Side-chain recognition between a helical minibinder and a Rhodococcus hydrolase

The target was a hydrolase from Rhodococcus, and the binder was a helical miniprotein of 63 residues.

Target sequence: MLMPPILSDMANDSGPPELVLFDLGGVLCRFEPDRRAAELAAAIGVTEDEIHALVFASGFDQECDLGIHSETAILERFRRLGFPGDRDELRRAWAKAFIPDRAVIDLAIALRSEGVVVATLSDNGPVLLAAIESVVTPSAIDEHVFSCMLGATKPDPAAFLAALEFLDARPQQTFFVDDNPVNVLSARRLGILAEQANKAADVGSALRSVGLLQTH

Starting binder sequence: MNIEDVLTPEEIEDHFRVVREGRAAGLSDPDIFWALRDFSFSNGHKDVRLVMAAFKIARKKYP

The predicted pose of the binder on its target:
């Protein structure tokens, strides 16, 4: 049986996405910020509530996510608070908040094996950026794009546009997966294909819905 | 972004030198990016999109 001519298909950019953007926390990893707070509190000799006040409630972590502070400046601030460790110890404390989801990471690896470019788009600062390969195997991800590099966080359109520009990617050939529906809506407004998902089965279903991983 | 619209030829070469020297020293891409950002900001170019554009070009030049 012969199919109709495909001239209409040749006029459309109908191939599956060439780029997948994954959120880090809630997608590639479970986010456990209390593990980081406990590590820092124990190292400094303060309570976790004091860590939350000094680092998170103060807005310091948000400034780090925007790239206002270098990794060196962040380490120096923690040393002034009594942190006894070196740069690598601070990196390990930050990385402790992120527990990789092996099943989602395996999907990322499978995407790359099919020739898809795979990147993260994460609201995070320089300390985690420097430690990210201890959390997510390099074999899974082509590029890590963090808000501290962009000077903007999701759902700000500037974060998405800067990431796409860095990755040489068109919105209509990009698939974005995030567990926060506000971020998904912002991406969609820019013409990015996007789905909310946070479990490996949901992530797999989302990828297949756009023509990716069809044999998995 | 076209970095030639913002940076002089000498400034472009200086930005690229940061990346080249970081590569030669065996630094990771995050470490090189941060060094480039600090260099660019210290020299009056306080626009992270400019830094990202220069970094992207320089990484291709010095793989």
């Amino acid at each position: 049986m012969l199919m109709p001519p495909i001239l209409s298909d040749m006029a459309n950019d109908s191939g599956p996405p060439e780029l997948v953007l994954f959120d880090l926390g809630g997608v590639l990893c479970r986010f456990e910020p209390d593990r980081r707070a406990a590590e820092l509190a124990a190292a400094i000799g303060v309570t976790e509530d004091e860590i939350h006040a000094l680092v998170f409630a103060s807005g310091f972590d948000q400034e780090c996510d925007l790239g206002i502070h270098s990794e060196t400046a962040i380490l120096e601030r923690f040393r002034r608070l009594g942190f006894p460790g070196d740069r690598d110890e601070l990196r390990r404390a930050w990385a402790k908040a992120f527990i990789p989801d092996r099943a989602v990471i395996d999907l990322a690896i499978a995407l790359r094996s099919e020739g898809v470019v795979v990147a993260t788009l994460s609201d995070n600062g320089p300390v985690l950026l420097a430690a990210i390969e201890s959390v997510v195997t390099p074999s899974a991800i082509d590029e890590h794009v963090f808000s501290c590099m962009l000077g903007a966080t999701k759902p700000d359109p500037a974060a998405f546009l800067a990431a796409l520009e860095f990755l040489d990617a068109r919105p209509q050939q990009t698939f974005f997966v995030d567990d926060n529906p506000v971020n998904v809506l912002s991406a969609r407004r820019l013409g990015i294909l996007a789905e909310q998902a946070n479990k490996a089965a949901d992530v797999g279903s989302a990828l297949r819905s756009v023509g990716l991983l069809q044999t998995h | 972004m076209n970095i030639e619209d913002v940076l002089t030829p000498e400034e472009i070469e200086d930005h690229f030198r940061v990346v080249r020297e970081g590569r030669a020293a065996g630094l990771s891409d995050p470490d090189i990016f941060w060094a480039l950002r600090d260099f660019s900001f210290s020299n009056g170019h306080k626009d992270v999109r400019l830094v990202m554009a220069a970094f992207k070009i320089a990484r291709k030049k010095y793989p």

The site on the hydrolase was made mostly of helices and loops. On one side, the loop from G67 to S70 led into E71 and T72, with R87 and R91 nearby. Nonpolar surface came from P126, L129, A130, M149, L150 and F166, bordered by the acidic E143, E165 and D168. The binder's second helix lay against the loop and L129, and its third against the region around F166. Below, residues numbered up to 63 belong to the binder and all higher numbers to the target.

All structures, and the effect of every substitution, were computed predictions rather than measurements. Each mutant was built on and compared with the best design so far, called the template.

W34V, in the binder's second helix, was predicted to be advantageous. The tryptophan had rested on the target's G67, H69, S70 and P126. With valine the binder shifted, and position 34 lay against E71, P126, L129 and A130, while its neighbor F33 reached L129 and P30 reached I132. Removing the large ring probably let the helix settle onto this nonpolar patch. The mutant became the template.

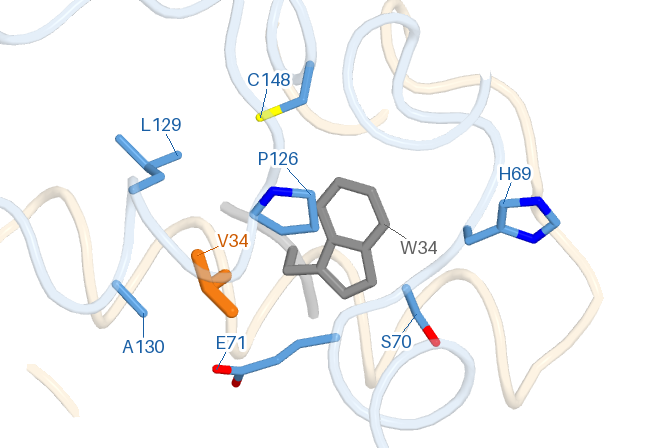
W34V near target E71, P126, L129 and A130, with the old side chain in gray, the new one in orange and target residues in blue. The close-ups each come from a single predicted structure, whose polar contacts are dashed; the text goes by what most predictions agree on, which may be fewer bonds.

D38Y, one turn along, was predicted to be severely damaging. In the template, D38 made hydrogen bonds to the target's S70 and T72 and to the backbone of E71 and T72, and formed a salt bridge with R87. The mutant could not be placed reliably, perhaps because a bulky ring did not fit where a short carboxylate had capped the start of a target helix.

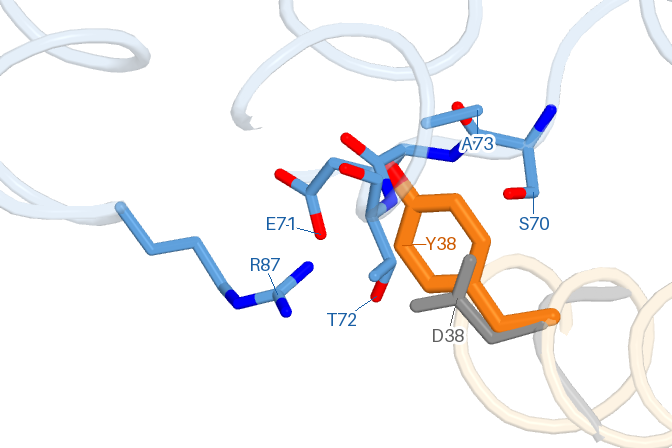
D38Y laid onto the template's pose, near target S70, E71, T72 and R87.

M52V, in the third helix, was also predicted to do severe damage. Methionine had lain against the target's M149 and F166, and with valine no convincing complex emerged. A short, branched side chain may have lacked the necessary reach.

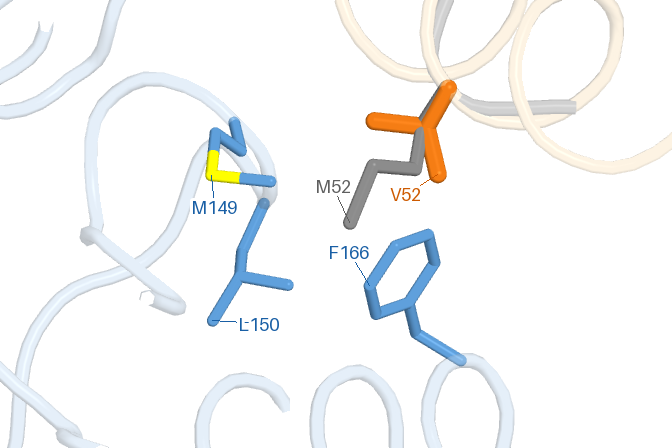
M52V laid onto the template's pose, near target M149, L150 and F166.

F41M, V48P and R59L together were predicted to be highly damaging. F41 had touched the target's S70, V48 had touched M149, and R59 had paired with E143 while leaning on F166. The mutant's position on the target was uncertain. Proline can disrupt a helix, but this combination did not single out a cause.

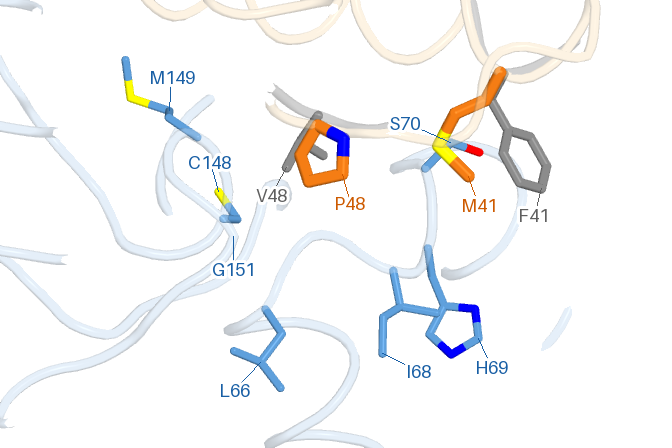
V48P and F41M laid onto the template's pose, near target I68, S70 and M149.

For D38L the prediction was severe damage, and no dependable pose was found. Leucine is closer to aspartate in shape than tyrosine is, but its side chain cannot accept hydrogen bonds. This suggested that the target's S70 to T72 needed a polar partner.

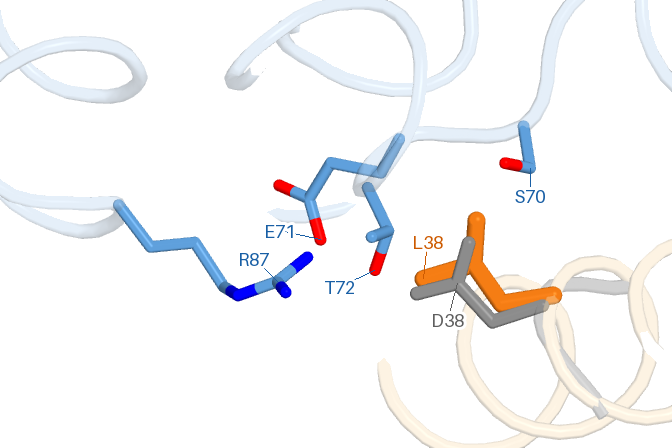
D38L laid onto the template's pose, near target S70, E71, T72 and R87.

The combination of V34A, D38E and F55L was predicted to be very damaging, and left the binding mode unresolved. It trimmed the valine on the target's P126 and L129, lengthened the acid facing T72, and removed the ring that lay on F166. Any of these could have contributed.

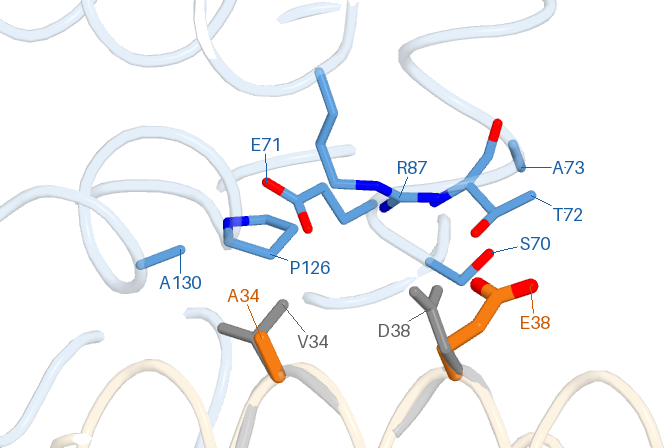
D38E and V34A laid onto the template's pose, near target E71, T72, R87 and P126.

F33L was predicted to be damaging. Phenylalanine had spanned the target's L129 and M149, whereas leucine touched only M149. The binder moved, separating P30 from I132 and D31 from R91. The broader aromatic side chain seemed better at seating this end of the helix.

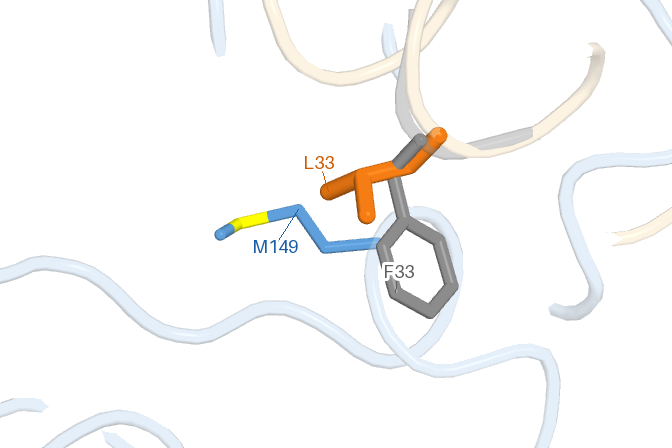
F33L beside target M149, with the template laid onto the new pose.

M52I was predicted to be strongly damaging. In a shifted pose, isoleucine kept F166 but gave up M149 for A162 and E165, and the second helix lost its contacts from P30 to I132 and from F33 to L129. Like valine, isoleucine branches close to the backbone, so position 52 appeared to prefer a long, flexible chain.

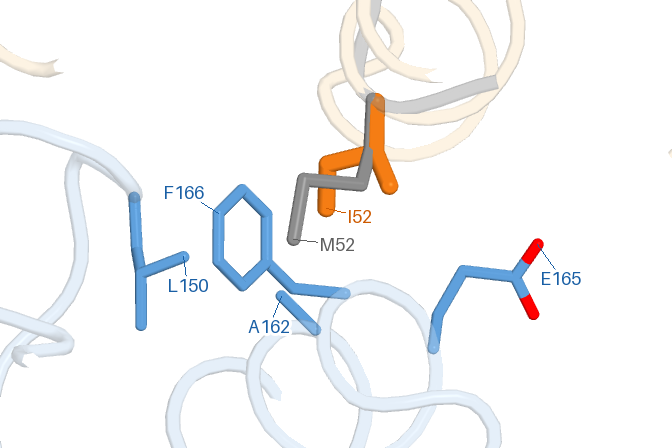
M52I near target A162, E165 and F166, with the template laid onto the new pose.

On its own, R59L was predicted to be severely damaging, with no well-defined complex. Leucine could not replace the arginine's salt bridge to the target's E143, which pointed to a role for positive charge here. This substitution alone could have accounted for the outcome of the earlier combination containing it.

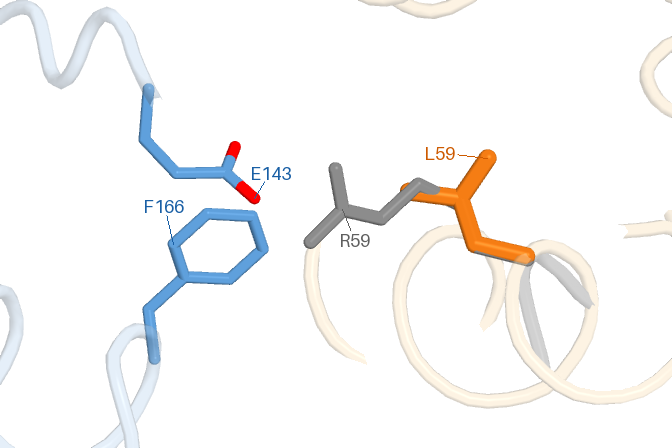
R59L laid onto the template's pose, near target E143 and F166.

A mutant carrying F33Y, V34I and K56N was predicted to be highly damaging. Tyrosine kept the contacts with the target's L129 and M149, while isoleucine lost A130. K56 had formed a salt bridge with D168 and a hydrogen bond to the backbone of E165, but asparagine only touched F166. D38 also lost its hydrogen bonds to S70 and the T72 backbone. With both helices affected, no one substitution could be blamed.

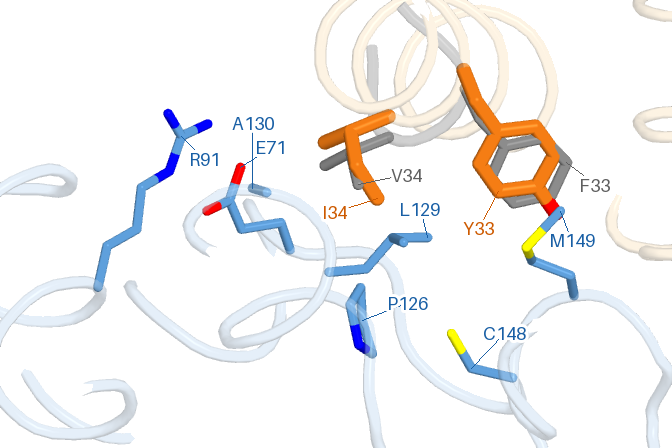
V34I and F33Y near target P126, L129, A130 and M149.

Severe damage was likewise predicted for F55L with K56Y and R59Y, which gave no trustworthy pose. All three original residues had lain against the target's F166, and the two basic ones had paired with D168 and E143. Tyrosines offered aromatic surface but no charge for those acids, a plausible though unisolated cause.

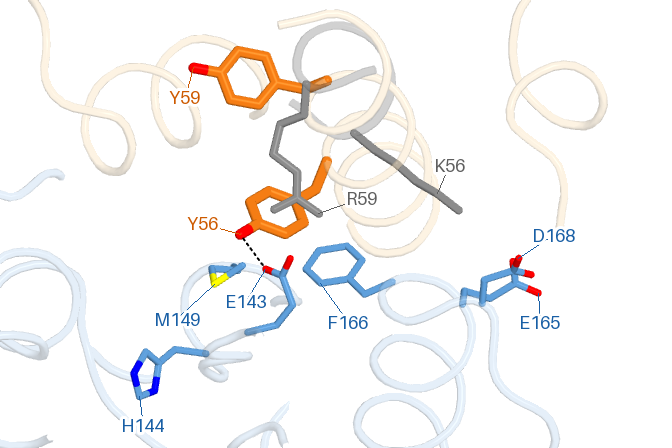
K56Y and R59Y near target E143, E165, F166 and D168.

D38N was predicted to be severely damaging on this template. Asparagine keeps the size of aspartate and can still form hydrogen bonds, but lacks the charge that had paired with the target's R87. No reliable placement was obtained, so the contacts could not show why such a small change mattered so much here.

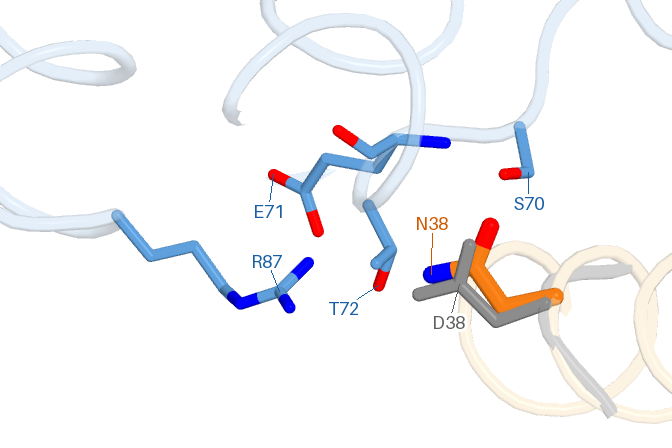
D38N laid onto the template's pose, near target S70, E71, T72 and R87.

F33N, F41Q and R49M were jointly predicted to be very damaging, again without a settled pose. Polar amides replaced the rings that had met the target's L129, M149 and S70, while R49 had only grazed L150. Loss of aromatic packing was a reasonable explanation, although the effects were not separated.

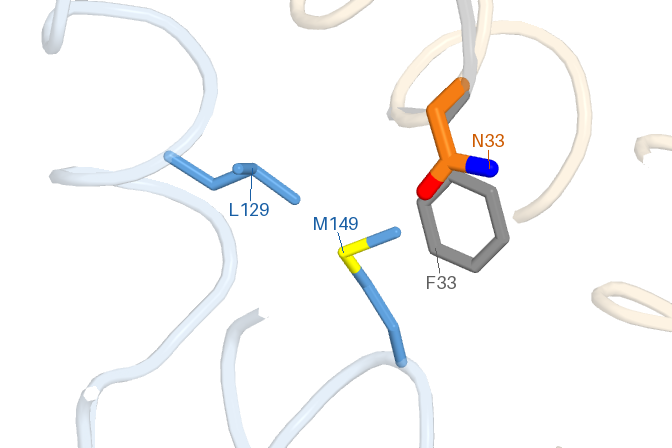
F33N laid onto the template's pose, near target L129 and M149.

K56Q alone was predicted to be severely damaging, and the complex became uncertain. Glutamine is fairly long and can donate a hydrogen bond, but cannot form the lysine's salt bridge with the target's D168. Charge therefore seemed to matter at position 56.

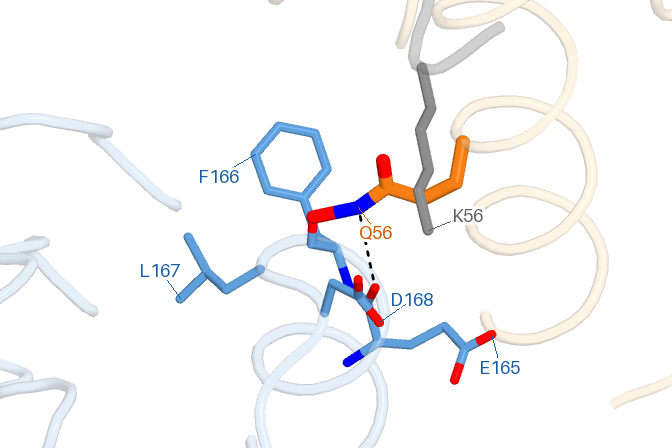
K56Q near target E165, F166 and D168.

M52R was predicted to be strongly advantageous. Where methionine had simply rested on the target's M149 and F166, arginine lay along L150 and F166 and donated hydrogen bonds to the backbone of M149 and L150. Elsewhere, K60 gained a salt bridge with D168, though F33 slipped off L129. Arginine probably supplied the reach that valine and isoleucine lacked, with a polar tip suited to exposed backbone carbonyls. This mutant became the template.

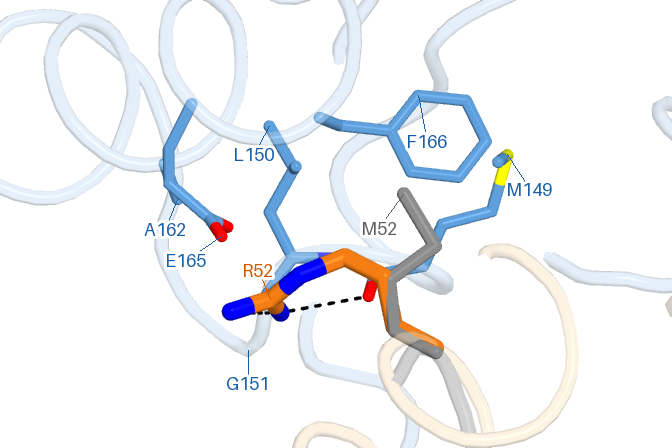
M52R near target M149, L150 and F166.

K56R was predicted to be damaging. Arginine preserved the salt bridge with the target's D168 and the contact with F166, but lost the hydrogen bond to the E165 backbone. Charge alone was apparently not enough, and the compact amino group of lysine may have served both partners better.

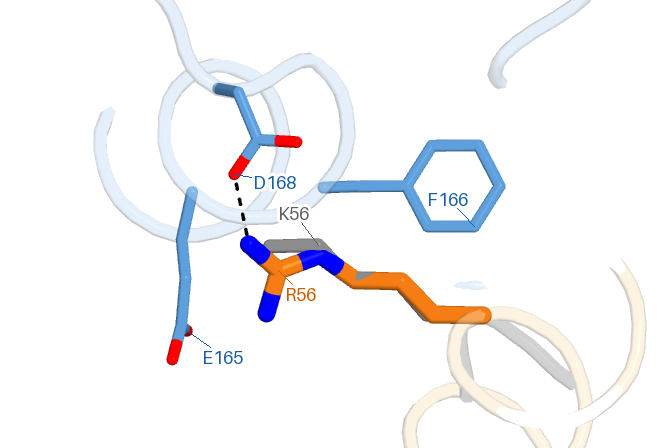
K56R near target E165, F166 and D168.

D31E, R37H and A53E together were predicted to be advantageous. Histidine kept the arginine's hydrogen bond to the backbone of the target's G67 and its contact with S70, and added packing on G67. F33 regained L129, F41 met I68, and D38 packed against T72. However, E31 only brushed R91 and A130 where D31 had formed a salt bridge with R91, K60 parted from D168, and E53 brought a like charge near E165 where alanine had made no steady contact. A snugger second helix may have outweighed these costs, but no single substitution could be credited. All three were carried into the template.

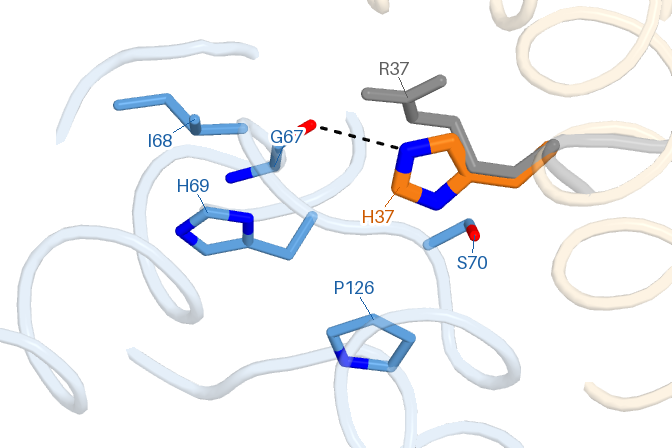
R37H near target G67, I68, H69 and S70.

Tested on this template, D38N was predicted to be tolerated, with essentially no change. Asparagine kept the hydrogen bonds to the target's T72 and to the backbone of E71 and T72. It lost the bond to S70 and the salt bridge with R87, but also removed a negative charge from beside E71. The contrast with its earlier result suggested that the improved interface depended less on this charge. The template kept D38.

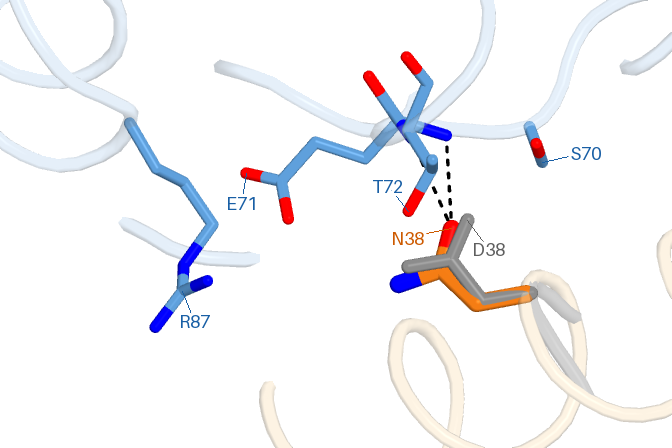
D38N near target S70, E71, T72 and R87.

The best design thus carried D31E, W34V, R37H, M52R and A53E. Its interface was modelled with confidence and was predicted to be far better than that of the starting binder.

Final binder sequence: MNIEDVLTPEEIEDHFRVVREGRAAGLSDPEIFVALHDFSFSNGHKDVRLVREAFKIARKKYP

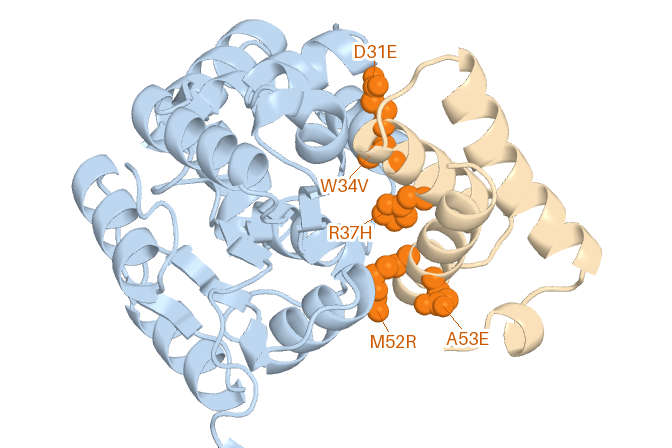
The final complex, with the target in pale blue, the binder in pale orange and the side chains that differ from the start as orange spheres.

On the binder's second helix, the predictions favored compact valine over tryptophan at 34, facing the target's P126, L129 and A130, and phenylalanine over leucine at 33, spanning L129 and M149. Position 38 called for a short hydrogen-bond acceptor facing E71 and T72. Aspartate was the safer choice, asparagine served only in the improved background, and leucine and tyrosine fared badly. Histidine at 37 fitted against G67, though it was tested only in combination.

On the third helix, the predictions favored long, basic side chains around the target's F166, alongside the binder's F55: arginine at 52 for the backbone of M149 and L150, lysine at 56 for D168 and the E165 backbone, and arginine at 59 for E143. They argued against branching near the backbone at 52, neutral replacements at 56 or 59, and treating lysine and arginine as interchangeable.